Designing a nanobody against a MafI family immunity protein

The target is a MafI family immunity protein from Burkholderiales, or possibly one domain of it. The site is mostly helical, with adjoining loops, and mixes acidic and hydrophobic side chains.

Target sequence: MIGVAMRYEYIAEILNKIFLELKEQRDIYEKYPNGILDFDVQMRNLDEYINSADEFGVAYEIIVVLLEKYSFKISGGNAVGLLEIGLVFGFKTSRDVDAQYSRR

Starting nanobody: QVQLVESGGGLVQAGGSLRLSCGASGTSSRIIYMGWYRQASGKQRELVASIDSYRITKYADSVKGRFTISRDNAKNTVYLQMNSLKPEDTAVYYCKALELIDIVVLQYWGQGTQVTVSS

Predicted structure:
């Protein structure tokens, strides 16, 4: 309980720093055709997942797709923060090799 | 379209146990969140327990230590083991799922299953 509460505050802080960077990338987002949400709607949804609903896993999944498929960029420091969030989640995924590699 | 079907509700005496199940069908297999909510008569729907695709769980304070959520990703099924049931646990229990298609999150609800705990 207590350890989980401390981790939530830390996770929210990192996700909000990333979110602030993504909010500045409207031009990247709007290059993609119909079939994705309006930028303002997507940013409001992401804000809600991080700050109102505490659905950090959902926010994380959206952020990963934005970075991998939609060419969004984040700073190196925030990229390290994103990797730390993945470790805190304790992931045993098909991507364990990538996570281990980036930690050297 | 995802459809959620709950089962396992019913009438039980205080101190008893029930196990709820919720299966998701019609999915593209990217169900990134499943959870149980409940709504007692005259009250707002509230989170009981949730589990995401990373198996990170959340519980309402009122059920911690008594309820356990678990997930079978291969079957897109979530379970709620409810032990040491109390009359205040009486409610309609709803399954919720979030599906991620690209960057769009779609929300689905089941129709609910009644849990009644007699004193």
């Amino acid at each position: 309980m207590i350890g989980v509460a401390m981790r939530y505050e830390y996770i929210a802080e990192i996700l909000n720093k990333i979110f602030l960077e993504l909010k500045e990338q409207r031009d990247i987002y709007e290059k993609y055709p119909n079939g994705i949400l309006d930028f303002d709607v997507q940013m409001r949804n992401l804000d809600e997942y991080i700050n109102s609903a505490d659905e950090f896993g959902v926010a994380y999944e959206i952020i990963v797709v934005l970075l991998e498929k939609y060419s969004f960029k984040i700073s190196g420091g925030n990229a390290v923060g994103l990797l730390e969030i993945g470790l805190v989640f304790g992931f045993k995924t098909s991507r364990d090799v990538d996570a281990q590699y980036s930690r050297r | 379209q995802v459809q959620l079907v709950e089962s396992g509700g019913g009438l039980v005496q205080a101190g008893g146990s029930l196990r709820l199940s919720c299966g998701a069908s019609g999915t593209s297999s990217r169900i990134i969140y499943m959870g149980w909510y409940r709504q007692a008569s005259g009250k707002q729907r509230e989170l009981v327990a949730s589990i995401d695709s990373y198996r990170i769980t959340k519980y309402a304070d009122s059920v911690k230590g008594r309820f356990t959520i678990s997930r079978d990703n291969a079957k897109n099924t979530v379970y709620l083991q409810m032990n040491s049931l109390k009359p205040e646990d009486t409610a309609v229990y709803y399954c919720k799922a979030l599906e991620l298609i690209d960057i769009v999150v779609l929300q689905y609800w089941g129709q609910g299953t009644q849990v009644t705990v007699s004193s």

Numbering runs sequentially along each chain, without an antibody scheme. Every structure and outcome here comes from computation, and none from experiment. Each mutant is built on, and compared with, the best design so far, called the incumbent.

What happens with I32V and Y33R in CDR1, plus L100F in CDR3? The mutant underperforms in silico. Binder R33 gains a salt bridge to target E55, and F100 reaches beyond target E61 to I62 and V65. However, the smaller V32 nearly lets go of target V58, and binder V105 loses target I62. The added contacts apparently bring no net benefit.

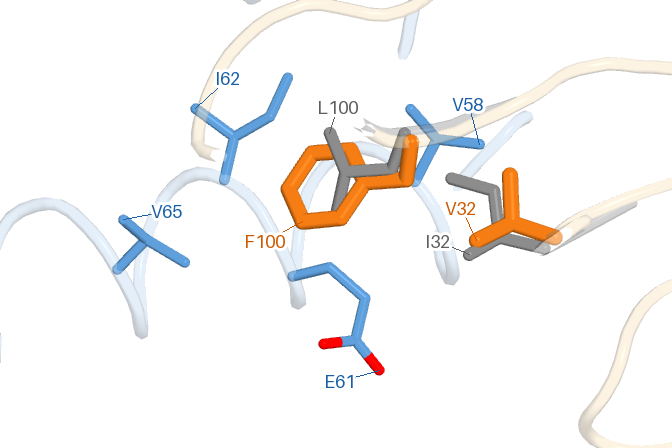
L100F and I32V near target V58, E61, I62 and V65, with old side chains gray, new ones orange and target residues blue. Dashes in these pictures mark polar contacts in a single prediction; the discussion ignores those that don't recur across predictions.

How do the CDR3 changes L100R, V104L and V105S fare? They are computed to be strongly unfavorable, and no reliable pose emerges. The original side chains rested on target E61, L37, and Y49 and I62, respectively. Making two of them polar may weaken this largely hydrophobic contact.

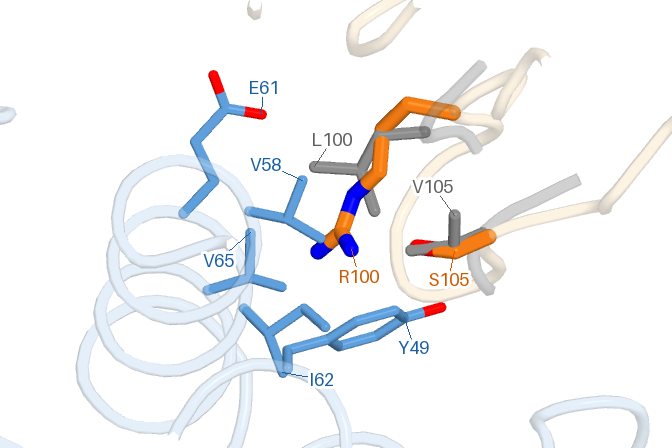
V105S and L100R beside target Y49, E61 and I62.

What about R30S in CDR1 with S53M in CDR2? The computed result is essentially unchanged, so the incumbent stays. Binder position 30 gives up its salt bridge to target E61, while M53 packs against that glutamate, which serine only grazed. Binder V104 also loses target L37. Gains and losses may cancel.

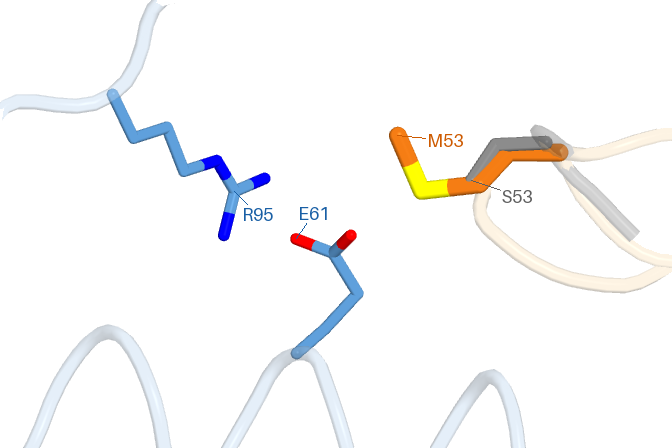
S53M near target E61 and R95.

What follows from Y33L with L98P in CDR3? This pair underperforms in silico and has no dependable pose. Binder Y33 had leaned on target E55, and L98 only brushed target V58. Proline might distort the base of CDR3, but that is conjecture.

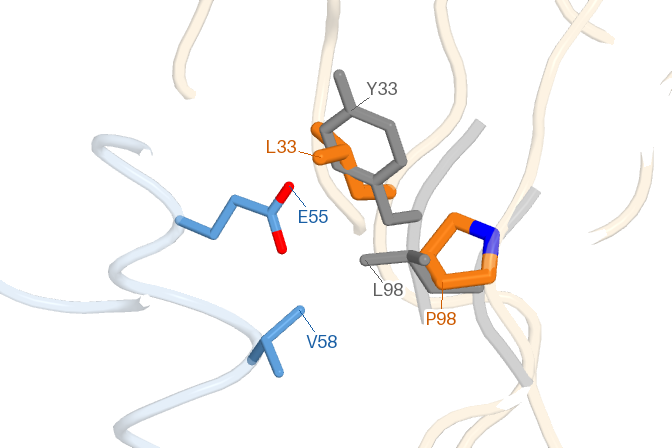
Y33L and L98P near target E55 and V58.

Do I32L, Y33S and I103T make a difference? Together they are computed to be about neutral and are not kept. Binder L32 adds target E61 to its V58 contact, while S33 hardly reaches target E55. At the CDR3 tip, T103 hydrogen-bonds to target Q42 and keeps V65 and L66, but loses Y29 and Y70. A smaller tip seems tolerable in this combination.

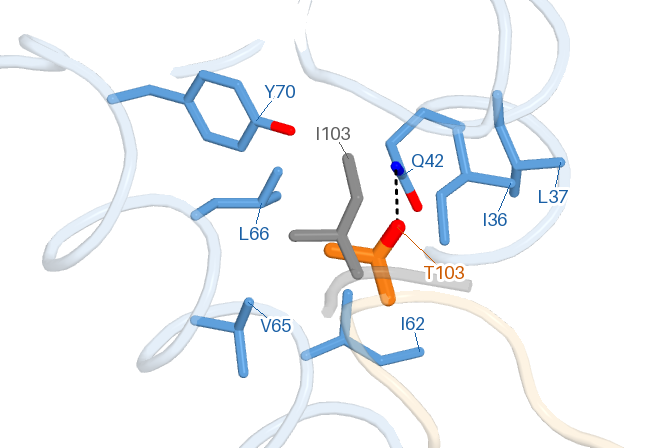
I103T among target Q42, V65, L66 and Y70.

How does the design respond to R30Y, Y33F and D102T? It underperforms in silico. Binder Y30 still hydrogen-bonds to target E61, and F33 still lies against target E55. But neutral T102 forfeits the aspartate's salt bridge to target K69 and hydrogen bond to Y70, a plausible cost. Binder K58 also shifts its salt bridge from target E55 to D54.

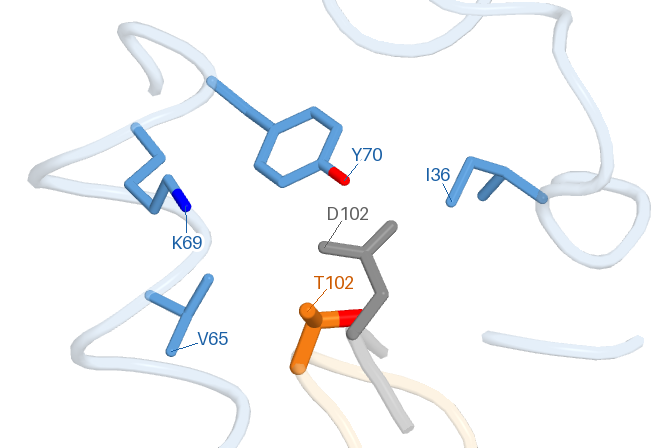
D102T beside target K69 and Y70.

What do I56P, L100F and V104I do? They underperform badly in silico, leaving the pose uncertain. The replaced residues contacted target F89, E61 and L37, respectively. Proline could strain CDR2, though these changes cannot be judged separately.

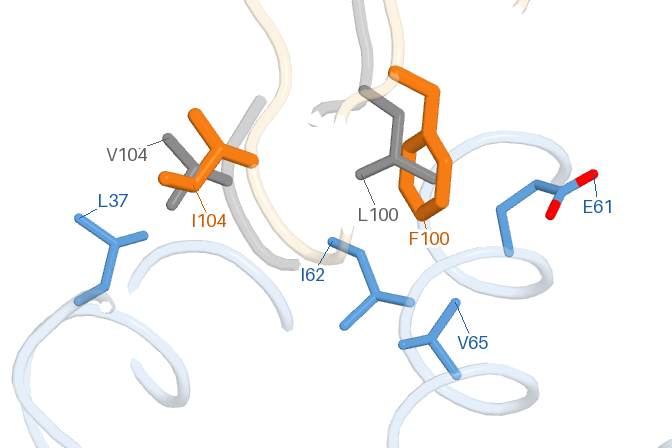
L100F and V104I near target L37, E61, I62 and V65.

And the CDR2 pair S53L and I56M? This mutant outperforms in silico and becomes the incumbent. Binder L53 packs on target E61 and Y101. Where isoleucine met only target F89, the longer, flexible M56 also reaches Y8, F56 and K92. Framework N73 gains a hydrogen bond to target D98. Fuller nonpolar packing probably explains the gain.

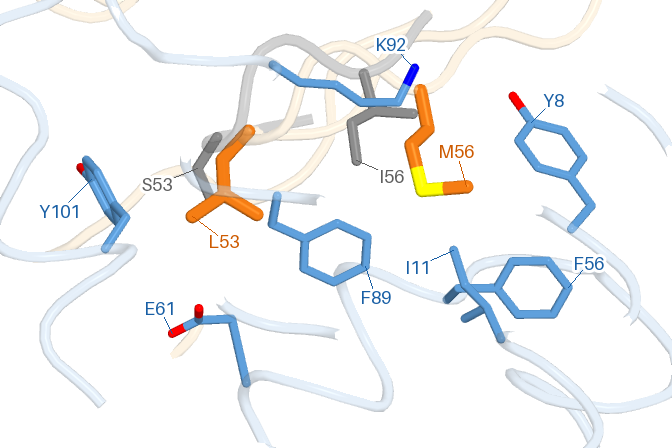
I56M and S53L among target Y8, F56, E61, F89, K92 and Y101.

Where do I31T and D102Y lead? The outcome is computed to be very unfavorable. Binder position 31 loses only a faint touch on target Y101. Y102 packs against target I36 and K69 but cannot replace the aspartate's charge, and the hydrogen bond to target Y70 disappears. Salt bridges from binder R55 to target D96 and binder K58 to target E55 go too.

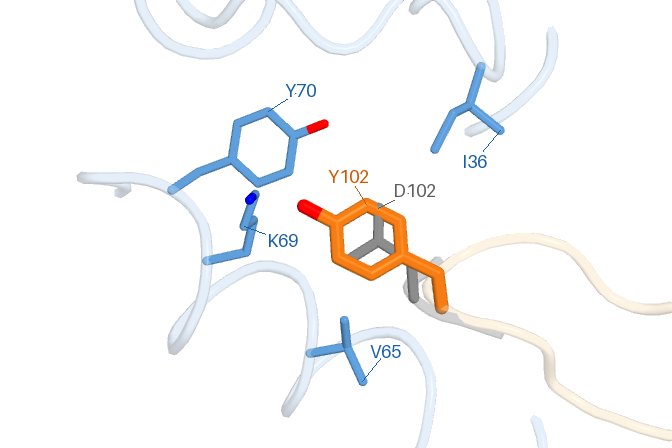
D102Y near target I36, K69 and Y70.

What comes of I31L with V105R? The mutant underperforms in silico. Binder L31 finds no lasting partner, while R105 keeps the packing on target Y49 and adds a hydrogen bond. Elsewhere, binder K58 loses its bridge to target E55, and N73 its hydrogen bond to target D98. Those indirect losses may outweigh the new bond.

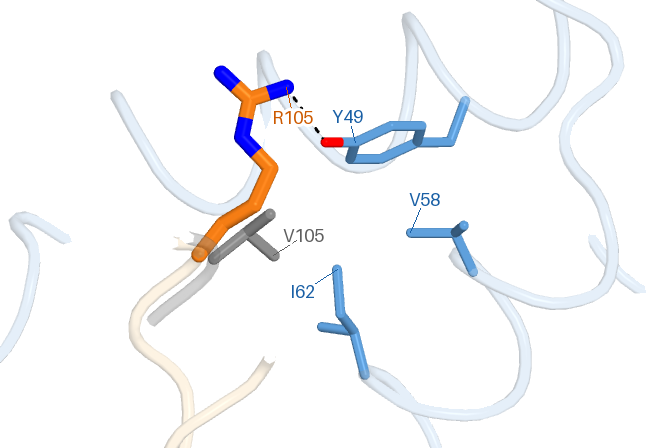
V105R beside target Y49, V58 and I62.

How do Y33E, R55A and T57I compare? They are computed to be favorable, and all three carry forward. The contacts do not explain why. Binder E33 sits near the like-charged target E55, A55 gives up the salt bridge to target D96, and I57 only skims target Y8, as threonine did. Binder N73 also leaves target D98.

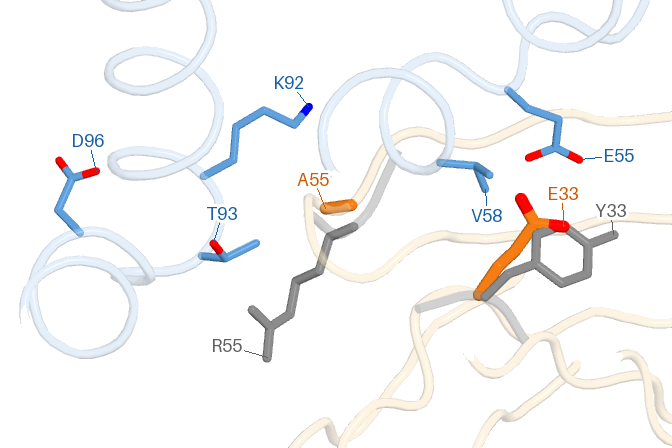
R55A and Y33E near target E55, K92 and D96.

What is the effect of R30F, I32V and I103V? The mutant outperforms in silico and takes over as incumbent. Binder F30 trades the salt bridge with target E61 for packing, and V32 only lightly meets target V58 and E61. V103 keeps the backbone hydrogen bond to target Q42 and the packing on V65, L66 and Y70, while exchanging Y29 for I62. A compact nonpolar tip may suit this hollow, but the credit is shared.

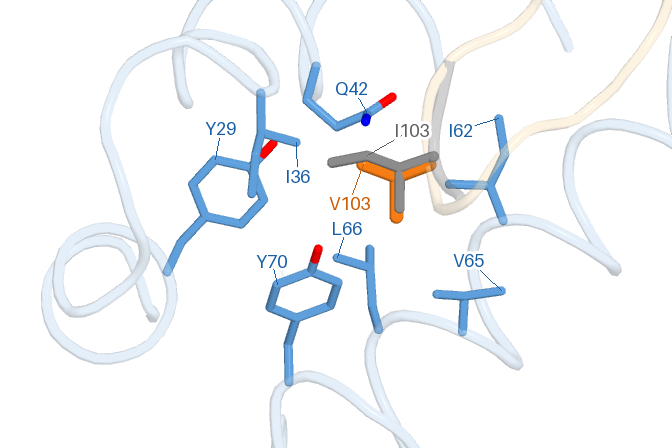
I103V among target Q42, I62, V65, L66 and Y70.

What if F30R is combined with D52K and L53F? The design underperforms by a wide margin in silico, and its pose shifts. Binder R30 regains target E61 but lies near the positive target R95. K52 pairs with target E55, abandoning the aspartate's hydrogen bond to the target G57 backbone, while binder K58 loses E55. F53 scarcely reaches target E61. The two lysines may compete for one acid.

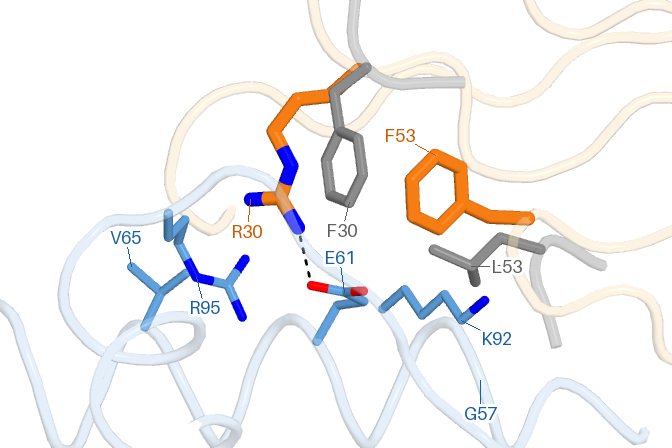
F30R and L53F near target E61 and R95.

How do Y54H, L100M and V105N turn out? They are computed to be highly unfavorable, although the contacts reveal little cause. Binder H54 retains tyrosine's partners, target G57, Y60, E61 and F89, and M100 adds target I62. N105 swaps packing on target Y49 for a hydrogen bond. A smaller ring and a polar position 105 might bury less nonpolar surface.

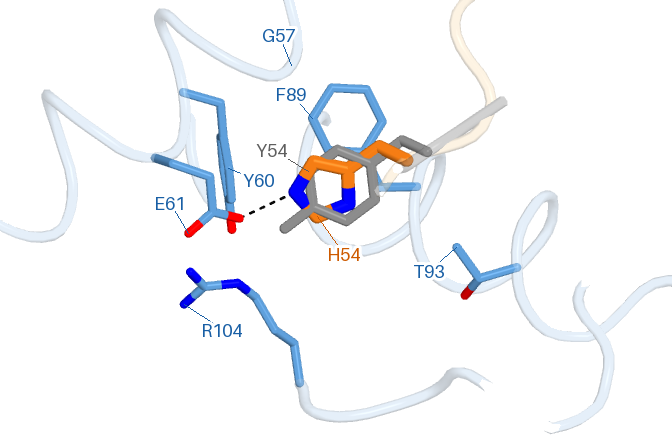
Y54H against target G57, Y60, E61 and F89.

What about D52S with M56L? The pair underperforms in silico. Binder S52 drops the hydrogen bond to the target G57 backbone, and neighboring L53 slips off target E61. L56 keeps target Y8 and F89, replacing K92 with F56. The lost backbone bond may have helped seat CDR2.

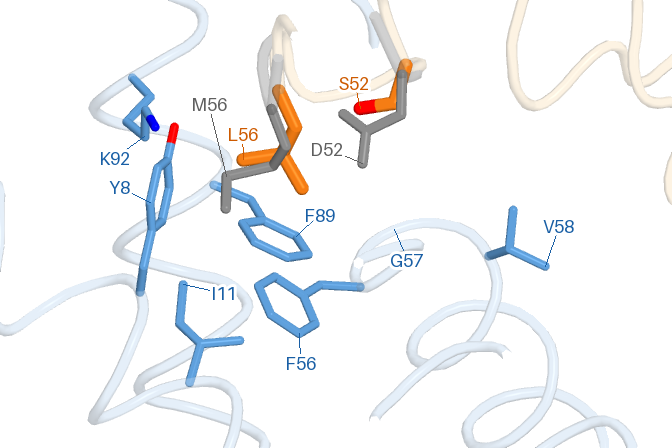
M56L and D52S near target Y8, F56, G57, F89 and K92.

What results from L53I, Y54I and L98D? The mutant underperforms severely in silico and adopts a different pose. Binder I54 leaves the tyrosine's site for target Q42, I62, L66 and Y70, previously held by CDR3. I53 lies on target E61, I62 and V65, and binder D98 has no stable contact. Removing the aromatic ring may unseat CDR2.

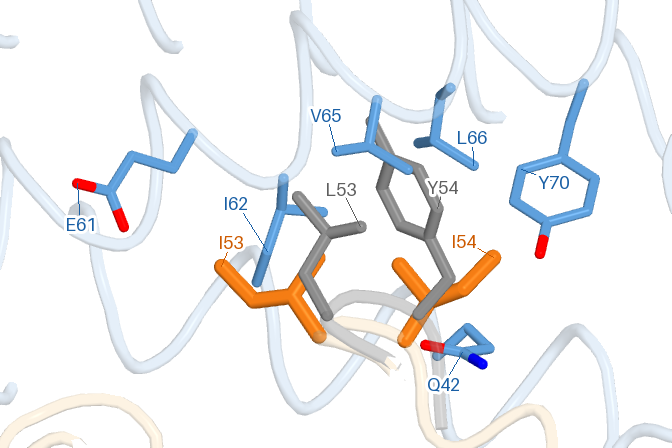
Y54I and L53I near target Q42, E61, I62, V65, L66 and Y70, with the old binder laid onto the new pose.

The best design carries R30F, I32V, Y33E, S53L, R55A, I56M, T57I and I103V. It far outperforms the start in silico, with a confidently predicted interface.

Final nanobody: QVQLVESGGGLVQAGGSLRLSCGASGTSSFIVEMGWYRQASGKQRELVASIDLYAMIKYADSVKGRFTISRDNAKNTVYLQMNSLKPEDTAVYYCKALELIDVVVLQYWGQGTQVTVSS

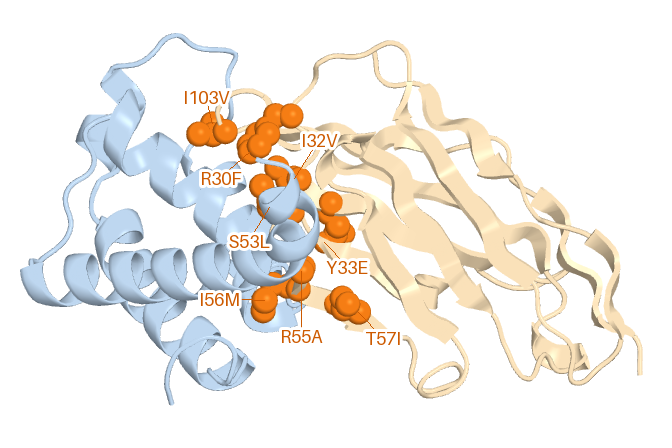
The final complex, with the target pale blue, the binder pale orange and side chains that differ from the start as orange spheres.

The predictions favor a binder that grips this target with CDR2 and CDR3, though grouped changes leave each residue's share uncertain. In CDR2, they favor tyrosine at 54 against target G57, Y60, E61 and F89, and flexible, nonpolar methionine at 56 against target Y8, F89 and K92. Binder D52 holds the target G57 backbone, and K58 pairs with target E55. Target E61, despite its charge, accepts nonpolar packing from binder F30, L53 and L100.

In CDR3, the predictions favor aspartate at 102 for target K69 and Y70, a compact hydrophobic residue at 103 among target I62, V65, L66 and Y70, and valines at 104 and 105 on target L37 and Y49. They disfavor mutants that replace binder D52, Y54, L100 or D102, make position 105 polar, or put proline at 56 or 98. An extra salt bridge alone does not assure better predicted binding.